Q: The target is UPF0235 protein AMS20_00905 from Gemmatimonadales, possibly one domain of it: MQFHVQPRASRTEVVGWHGDAIKVRLAAPPVDGTANAALLTFLADTLDVPRTSVHLVSGSTSRRKRIAITGRSVEEAYRALGLA

The starting antibody Fv, numbered sequentially along each chain, is: VH: EVQLQQSGPELVQPGASVKISCKTSGYDITEFVIHWVKQSHGKSLEWIGGIDGDIGYTSYKQSFKDKATLTVDKSSSTAYMELNSLTSEDSAVYYCATRRLRYWGQGTLVTVSA VL: DILLTQSPAILSVSPGERVSFSCRASQSVYAHFHWFQQRINGSPRLLIEYVSNLASGIPSRFSGSGSGTDFTLTINSVESEDIADYYCQQYLNNRATFGSGTKLEIK

Computed backbone of the complex, before any changes:
């Protein structure tokens, strides 16, 4: 799944779509390690899957990030994120 | 079976600090976020914050950012919440919970003597 | 923050009666809406997740319905063990808020 992240938000929230990517505001500074950690923790908790089920595939230094998720279908993930 | 065992009741004086423990079993503490919830007598439940058991990433409700500190000790499979600068308004039962609030500890009563 | 308003504060019913609990959110929470039971001296217990899905081990007399901002918990035929406080809870974007609770009393 692809995400477009906006750091420095007051709270973490899914805000819809940015093109074909899911747009997420992150309550984290724009430092790559911190923003990536915030996103992965948020996704694992939202989907109720172990942290090891959520991996950053690409975009460690980019606003556009690709995340691999095991243990949930794409449809289940969209529902959990409030997009379907 | 997932179990969360909390430390016992605390009777403390105003201005002191208290540290509540939440020992996990039946799952790896690094797999899921540990959440903390406050319940004052006769009042509803109030989410305090959560901690990632693997990397220690924390989220707090704004009103608790200066009140509570969440930590995890992976080696003991134990999460902690420290409450500082206690007042009578902090008297409550405090719960830890995990798996998006599916599993709850038994609660820890904190009484701040006026 | 998303405010959850529960009504009524107290429900008093006879055994075997059907009872419904109401909860309203200040904004849409979509399907991120859950119900908890708390018996006296007990911890909160998840009853229903995602509006209508019974949690593991919850009797089928419990059901949930609603969408968006308006949600209902129903007990089809109340039993004495159902004496408890009932809380609605939303968990949109992993920032939980709870309603003020409805106390169920059995006559």
């Amino acid at each position: 799944m692809q995400f477009h992240v906006q750091p420095r938000a007051s709270r973490t929230e899914v805000v819809g779509w940015h093109g074909d990517a899911i747009k997420v505001r992150l309550a984290a500074p724009p430092v790559d390690g911190t923003a990536n950690a915030a996103l992965l923790t948020f996704l694992a908790d939202t989907l109720d899957v172990p942290r090891t089920s959520v991996h950053l595939v690409s975009g460690s230094t980019s606003r556009r990030k690709r995340i691999a998720i095991t243990g949930r279908s794409v449809e289940e993930a969209y529902r959990a994120l409030g997009l379907a | 079976e997932v179990q969360l065992q909390q430390s016992g009741p605390e009777l403390v004086q105003p201005g002191a600090s208290v540290k509540i423990s939440c020992k996990t079993s039946g799952y790896d503490i690094t797999e899921f976020v540990i959440h903390w919830v406050k319940q004052s007598h006769g009042k509803s439940l109030e989410w305090i914050g959560g901690i990632d058991g693997d990397i220690g990433y924390t989220s707090y409700k704004q009103s608790f950012k200066d009140k509570a500190t969440l930590t995890v000790d992976k080696s003991s499979s134990t999460a902690y919440m420290e409450l500082n600068s206690l007042t009578s308004e902090d008297s409550a039962v405090y719960y830890c919970a995990t798996r998006r609030l599916r599993y709850w500890g038994q609660g820890t009563l904190v009484t701040v003597s006026a | 923050d998303i405010l959850l308003t529960q009504s009524p504060a107290i429900l008093s019913v006879s055994p075997g009666e059907r009872v419904s609990f109401s909860c309203r959110a200040s904004q849409s929470v979509y399907a991120h809406f859950h119900w908890f039971q708390q018996r006296i001296n007990g911890s909160p217990r998840l009853l229903i997740e995602y509006v209508s899905n019974l949690a593991s081990g919850i009797p089928s007399r419990f059901s949930g319905s609603g969408s968006g901002t308006d949600f209902t918990l129903t007990i089809n035929s109340v039993e004495s063990e159902d004496i408890a406080d009932y809380y609605c809870q939303q968990y949109l974007n992993n920032r939980a808020t709870f309603g003020s609770g409805t106390k169920l009393e059995i006559k």

A: All structures and binding effects here are computed predictions, with nothing measured.

Q: How does light-chain R95K change predicted affinity?

A: It falls sharply. The arginine rests against target R11 despite their like charges, while lysine finds no steady contact, and neighbouring light-chain N94 loses part of its hold. Charge is conserved, so arginine's reach or flat end probably matters.

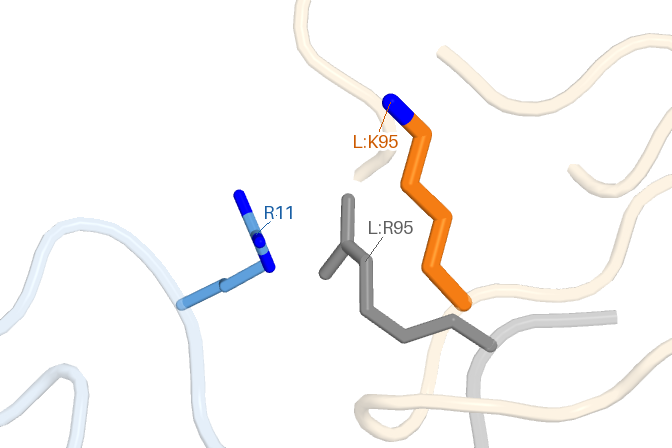
Light-chain R95K beside target R11, with the old side chain gray, the new one orange and the target blue. Only one of the repeated predictions is pictured each time, with dashes for its possible hydrogen bonds; only those that persist from model to model count as bonds in the text.

Q: Does heavy-chain R102Y make the binder less sticky?

A: Yes, it is predicted to be less sticky. Uncharged tyrosine gives up the salt bridge to target D48 and forms nothing lasting in its place.

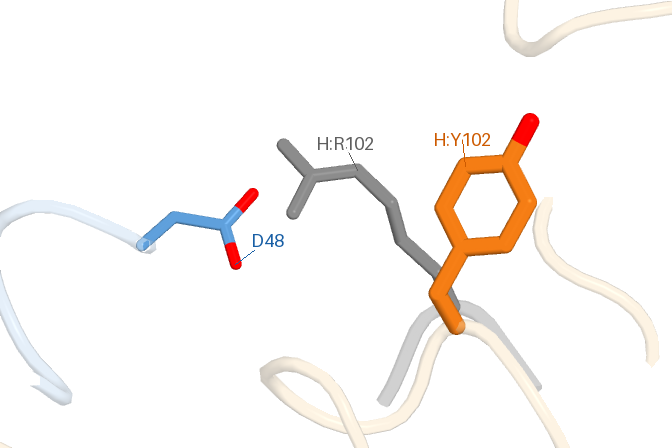
Heavy-chain R102Y beside target D48.

Q: Does light-chain N93R bind more or less avidly than the baseline?

A: Far less avidly, by prediction. Arginine still touches target E13 but drops the hydrogen bond to the target V14 backbone. Light-chain N94 and heavy-chain R100 also lose hydrogen bonds, suggesting that the longer side chain unsettles the fit.

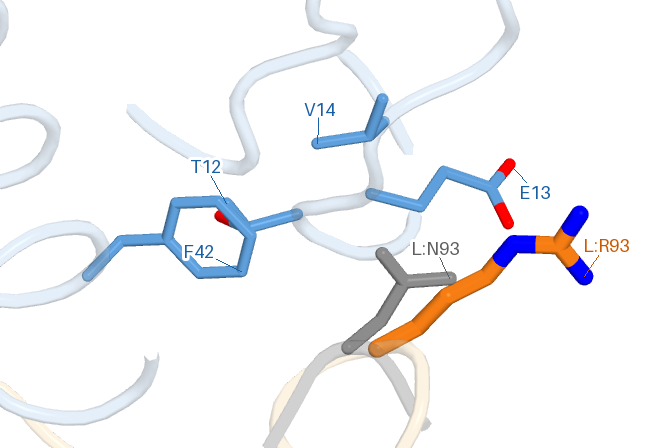
Light-chain N93R with target T12, E13, V14 and F42.

Q: After light-chain L92N/N94G, how well does it bind?

A: Less well than before, the prediction says. Glycine has no side chain to maintain the bonding and packing with target F42, D45 and T46, and the new asparagine only grazes target R11. This round cannot separate the two mutations' effects.

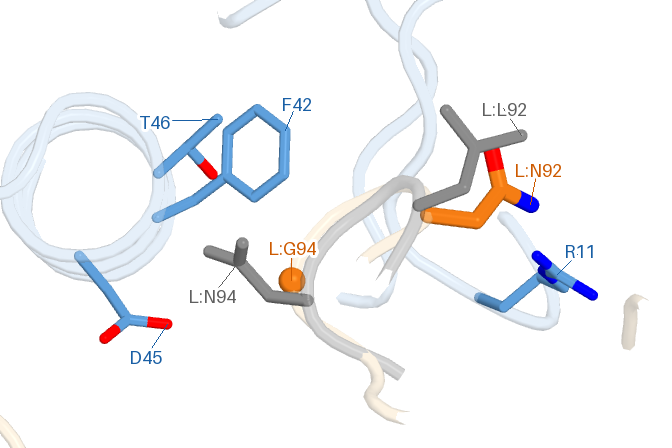
Light-chain L92N/N94G with target R11, F42, D45 and T46.

Q: Does heavy-chain F32Y undermine what the baseline does well?

A: No, predicted binding keeps pace. Either ring lies against target V49 and P50, and the added hydroxyl gains no partner. Phenylalanine stays.

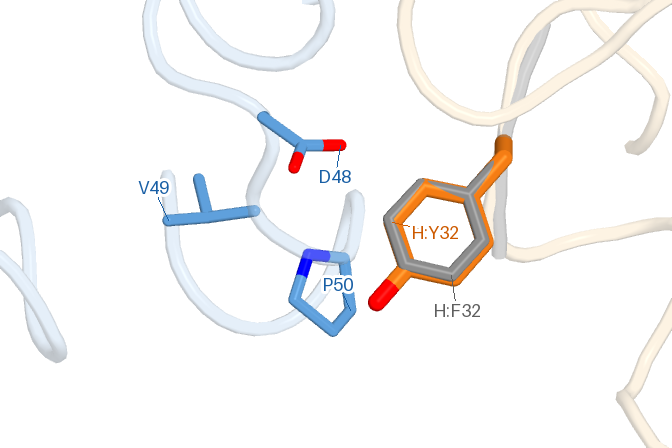
Heavy-chain F32Y with target D48, V49 and P50.

Q: Is heavy-chain R102H worth synthesizing for tighter binding?

A: No, it is expected to bind worse. Histidine, shorter and mostly neutral, only brushes target D48. As with tyrosine, the missing salt bridge from CDR-H3 is the likely cost.

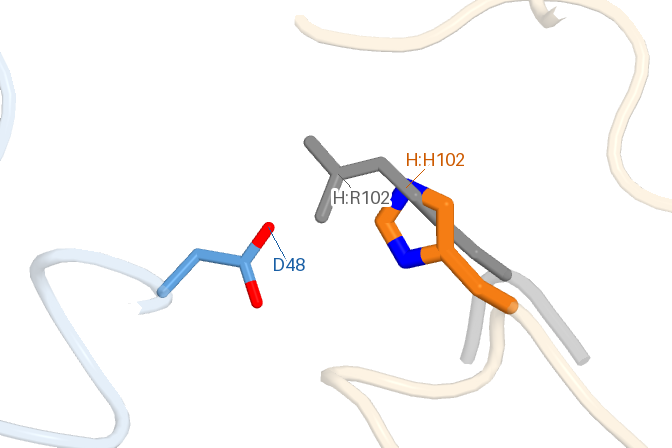
Heavy-chain R102H beside target D48.

Q: Describe the change in predicted affinity from heavy-chain Y57Q/R102A.

A: It falls steeply. The pair removes a ring lying against target A38 and T41, along with the charge paired with target D48. No reliable binding arrangement emerges, so the new contacts and each mutation's share are unknown.

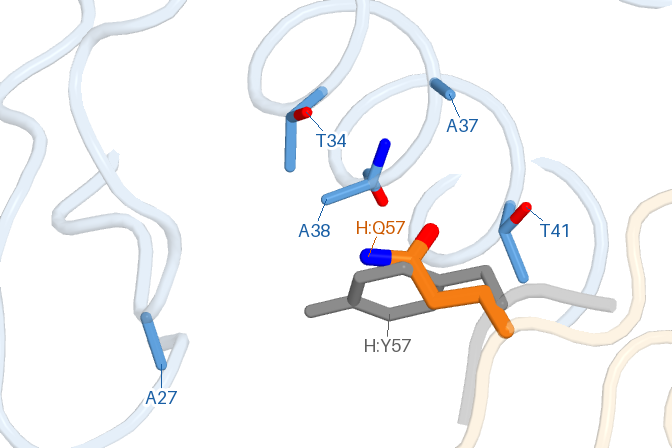
Heavy-chain Y57Q with target A27, T34, A37, A38 and T41.

Q: With light-chain N94S, does the binder become less sticky?

A: No, it is predicted to become stickier, and this is the new baseline. Serine keeps hydrogen bonds to target D45 and T46, while light-chain Y30, Y91 and N93 gain packing against target G82, D45 and F42, respectively. A smaller polar residue may let CDR-L3 settle against the helix, outweighing losses such as the salt bridge from heavy-chain R99 to target D48.

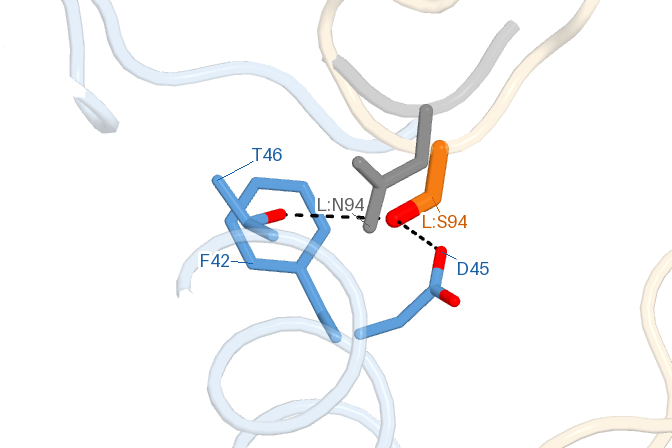
Light-chain N94S with target F42, D45 and T46.

Q: Does adding light-chain Y30N make binding more or less avid?

A: About equally avid, as modelled. Both residues touch target G82, so that contact apparently needs no ring. Some heavy-chain contacts return without a clear benefit, and tyrosine stays.

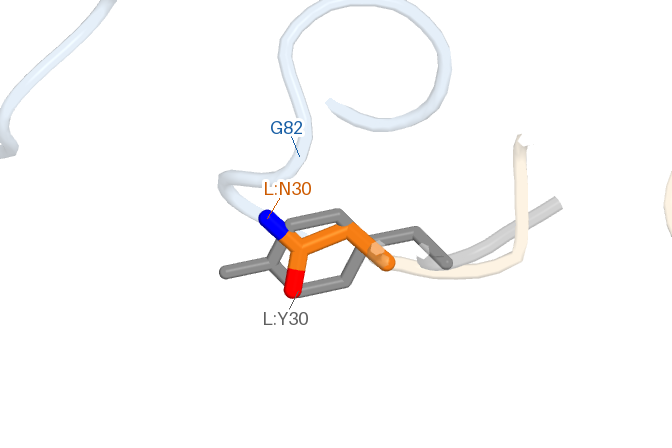
Light-chain Y30N beside target G82.

Q: How well does it bind after heavy-chain R100K?

A: Less well, according to the prediction. Arginine hydrogen-bonds to the backbone of target D45 and T46, whereas lysine keeps only the latter bond. Arginine's branched end may span these backbone oxygens better.

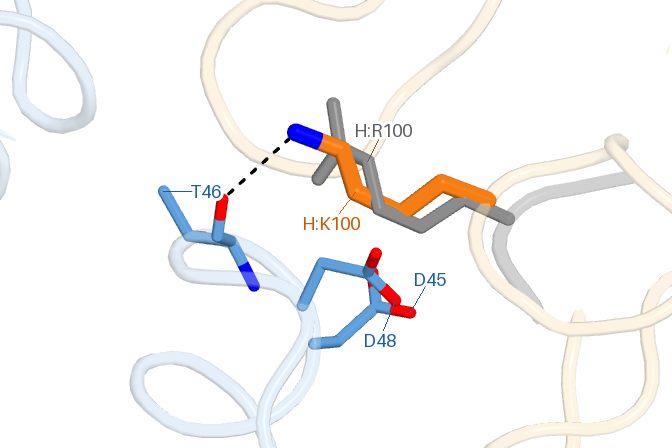
Heavy-chain R100K with target D45, T46 and D48.

Q: Does heavy-chain E31R/light-chain R95G undermine the baseline?

A: Yes, predicted binding weakens. The new heavy-chain arginine keeps the backbone bond to target R51 but loses the hydrogen bond to target T52, and the light-chain glycine lets go of target R11. Either loss could contribute.

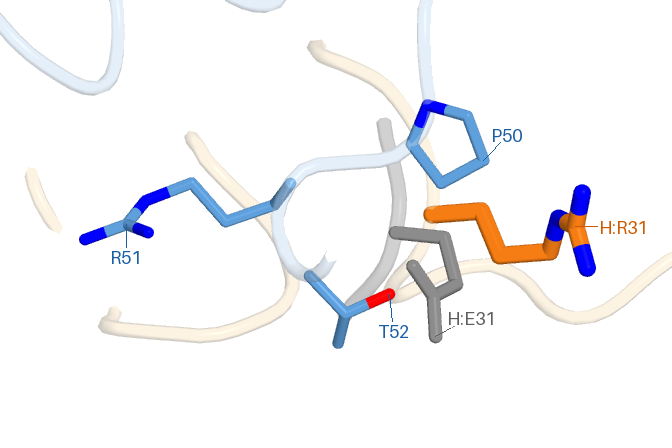
Heavy-chain E31R with target P50, R51 and T52.

Q: If I want tighter binding, is heavy-chain V33I worth making?

A: Likely yes: predicted binding improves, and the mutation joins the baseline. Valine touches target D45, and isoleucine reaches target T41 as well. Its extra carbon plausibly fills space along the helix, although its CDR-H1 neighbours lose contacts with target P50 and R51.

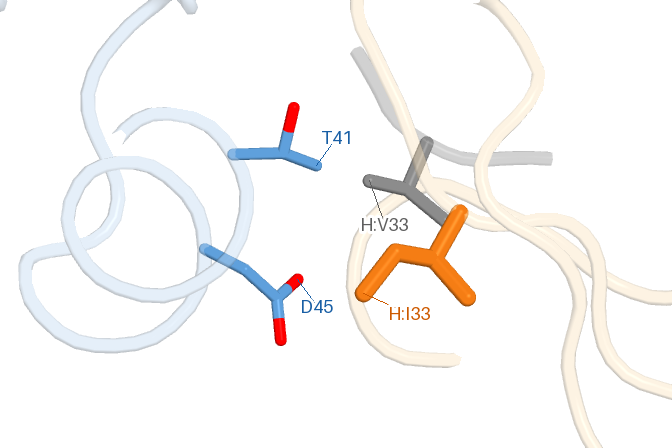
Heavy-chain V33I with target T41 and D45.

Q: What happens to predicted affinity with heavy-chain E31H/light-chain R95W?

A: It falls. Histidine touches target R51 and tryptophan touches target R11, as their predecessors do, and a like-charge pairing disappears. The contacts do not explain this loss.

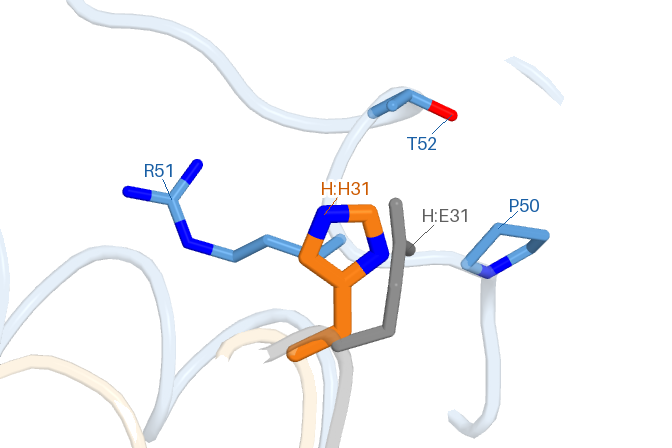
Heavy-chain E31H with target P50, R51 and T52.

Q: Is the binder less sticky with heavy-chain Y57F/light-chain A31I?

A: No, it is modelled as stickier, and both mutations enter the baseline. Phenylalanine gives up a hydrogen bond to the target A27 backbone and some packing, but stays against target A27, A28 and A38. Isoleucine reaches target R79 and A80, where alanine has no steady contact. Nonpolar surfaces may suit both patches, but neither mutation is tried alone.

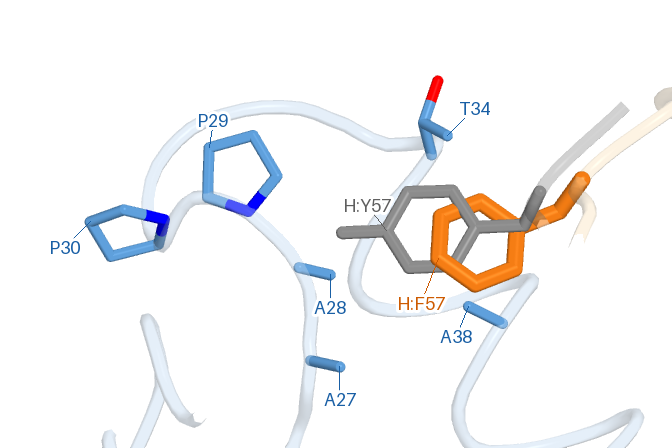
Heavy-chain Y57F with target A27, A28, P29, P30, T34 and A38.

Q: Does heavy-chain E31D bind more or less avidly than that baseline?

A: About equally avidly, by prediction. The shorter aspartate loses its contacts with target T52 but still touches target P50 and keeps the backbone bond to target R51, which seems sufficient. Glutamate stays.

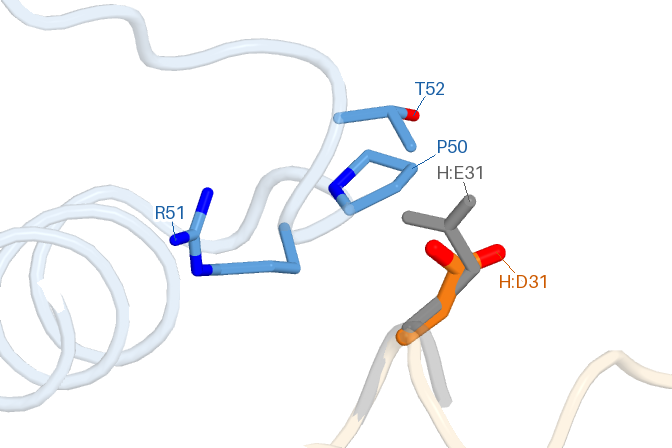
Heavy-chain E31D with target P50, R51 and T52.

Q: After heavy-chain E31D/F32Y, how well does it bind?

A: It is expected to bind about as well as before. Both residues still rest against target P50, and aspartate bonds to the backbone of target R51 and T52. These conservative mutations appear tolerated, but neither is kept.

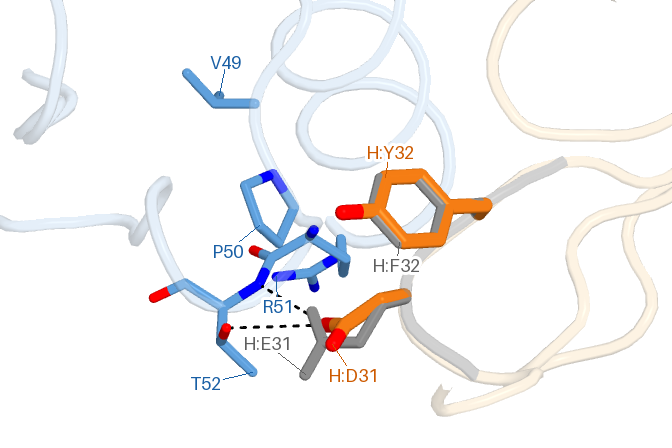
Heavy-chain E31D/F32Y with target V49, P50, R51 and T52.

Q: Which design is best overall?

A: The one carrying heavy-chain V33I/Y57F and light-chain A31I/N94S. It is predicted to bind far better than the start, with a confidently modelled interface.

Its sequence is: VH: EVQLQQSGPELVQPGASVKISCKTSGYDITEFIIHWVKQSHGKSLEWIGGIDGDIGFTSYKQSFKDKATLTVDKSSSTAYMELNSLTSEDSAVYYCATRRLRYWGQGTLVTVSA VL: DILLTQSPAILSVSPGERVSFSCRASQSVYIHFHWFQQRINGSPRLLIEYVSNLASGIPSRFSGSGSGTDFTLTINSVESEDIADYYCQQYLNSRATFGSGTKLEIK

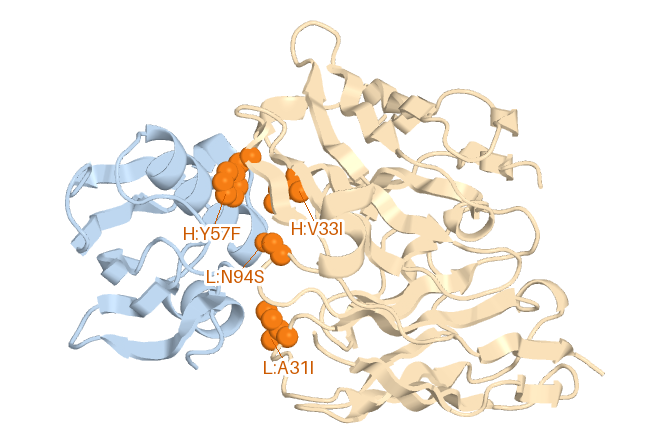
The final complex, with the target pale blue, the binder pale orange and side chains that differ from the start as orange spheres.

Q: What does this target want from a binder?

A: Along the target helix bearing T41 and D45, the predictions favor a small hydrogen-bonding serine at light-chain 94 and a nonpolar isoleucine at heavy-chain 33, with light-chain Y91 and heavy-chain D52 supplying further hydrogen bonds. On the flanks, they favor phenylalanine at heavy-chain 57 together with isoleucine at light-chain 31.

They also favor keeping heavy-chain R100 against the target D45 backbone, heavy-chain R102 paired with target D48, light-chain R95 beside target R11, and light-chain N93 bonded to the target V14 backbone. Heavy-chain 31 accepts either acid, heavy-chain 32 phenylalanine or tyrosine, and light-chain 30 tyrosine or asparagine.

They argue against replacing those arginines, even with lysine where it is tried, against arginine at light-chain 93 and, less certainly, against glycine at light-chain 94.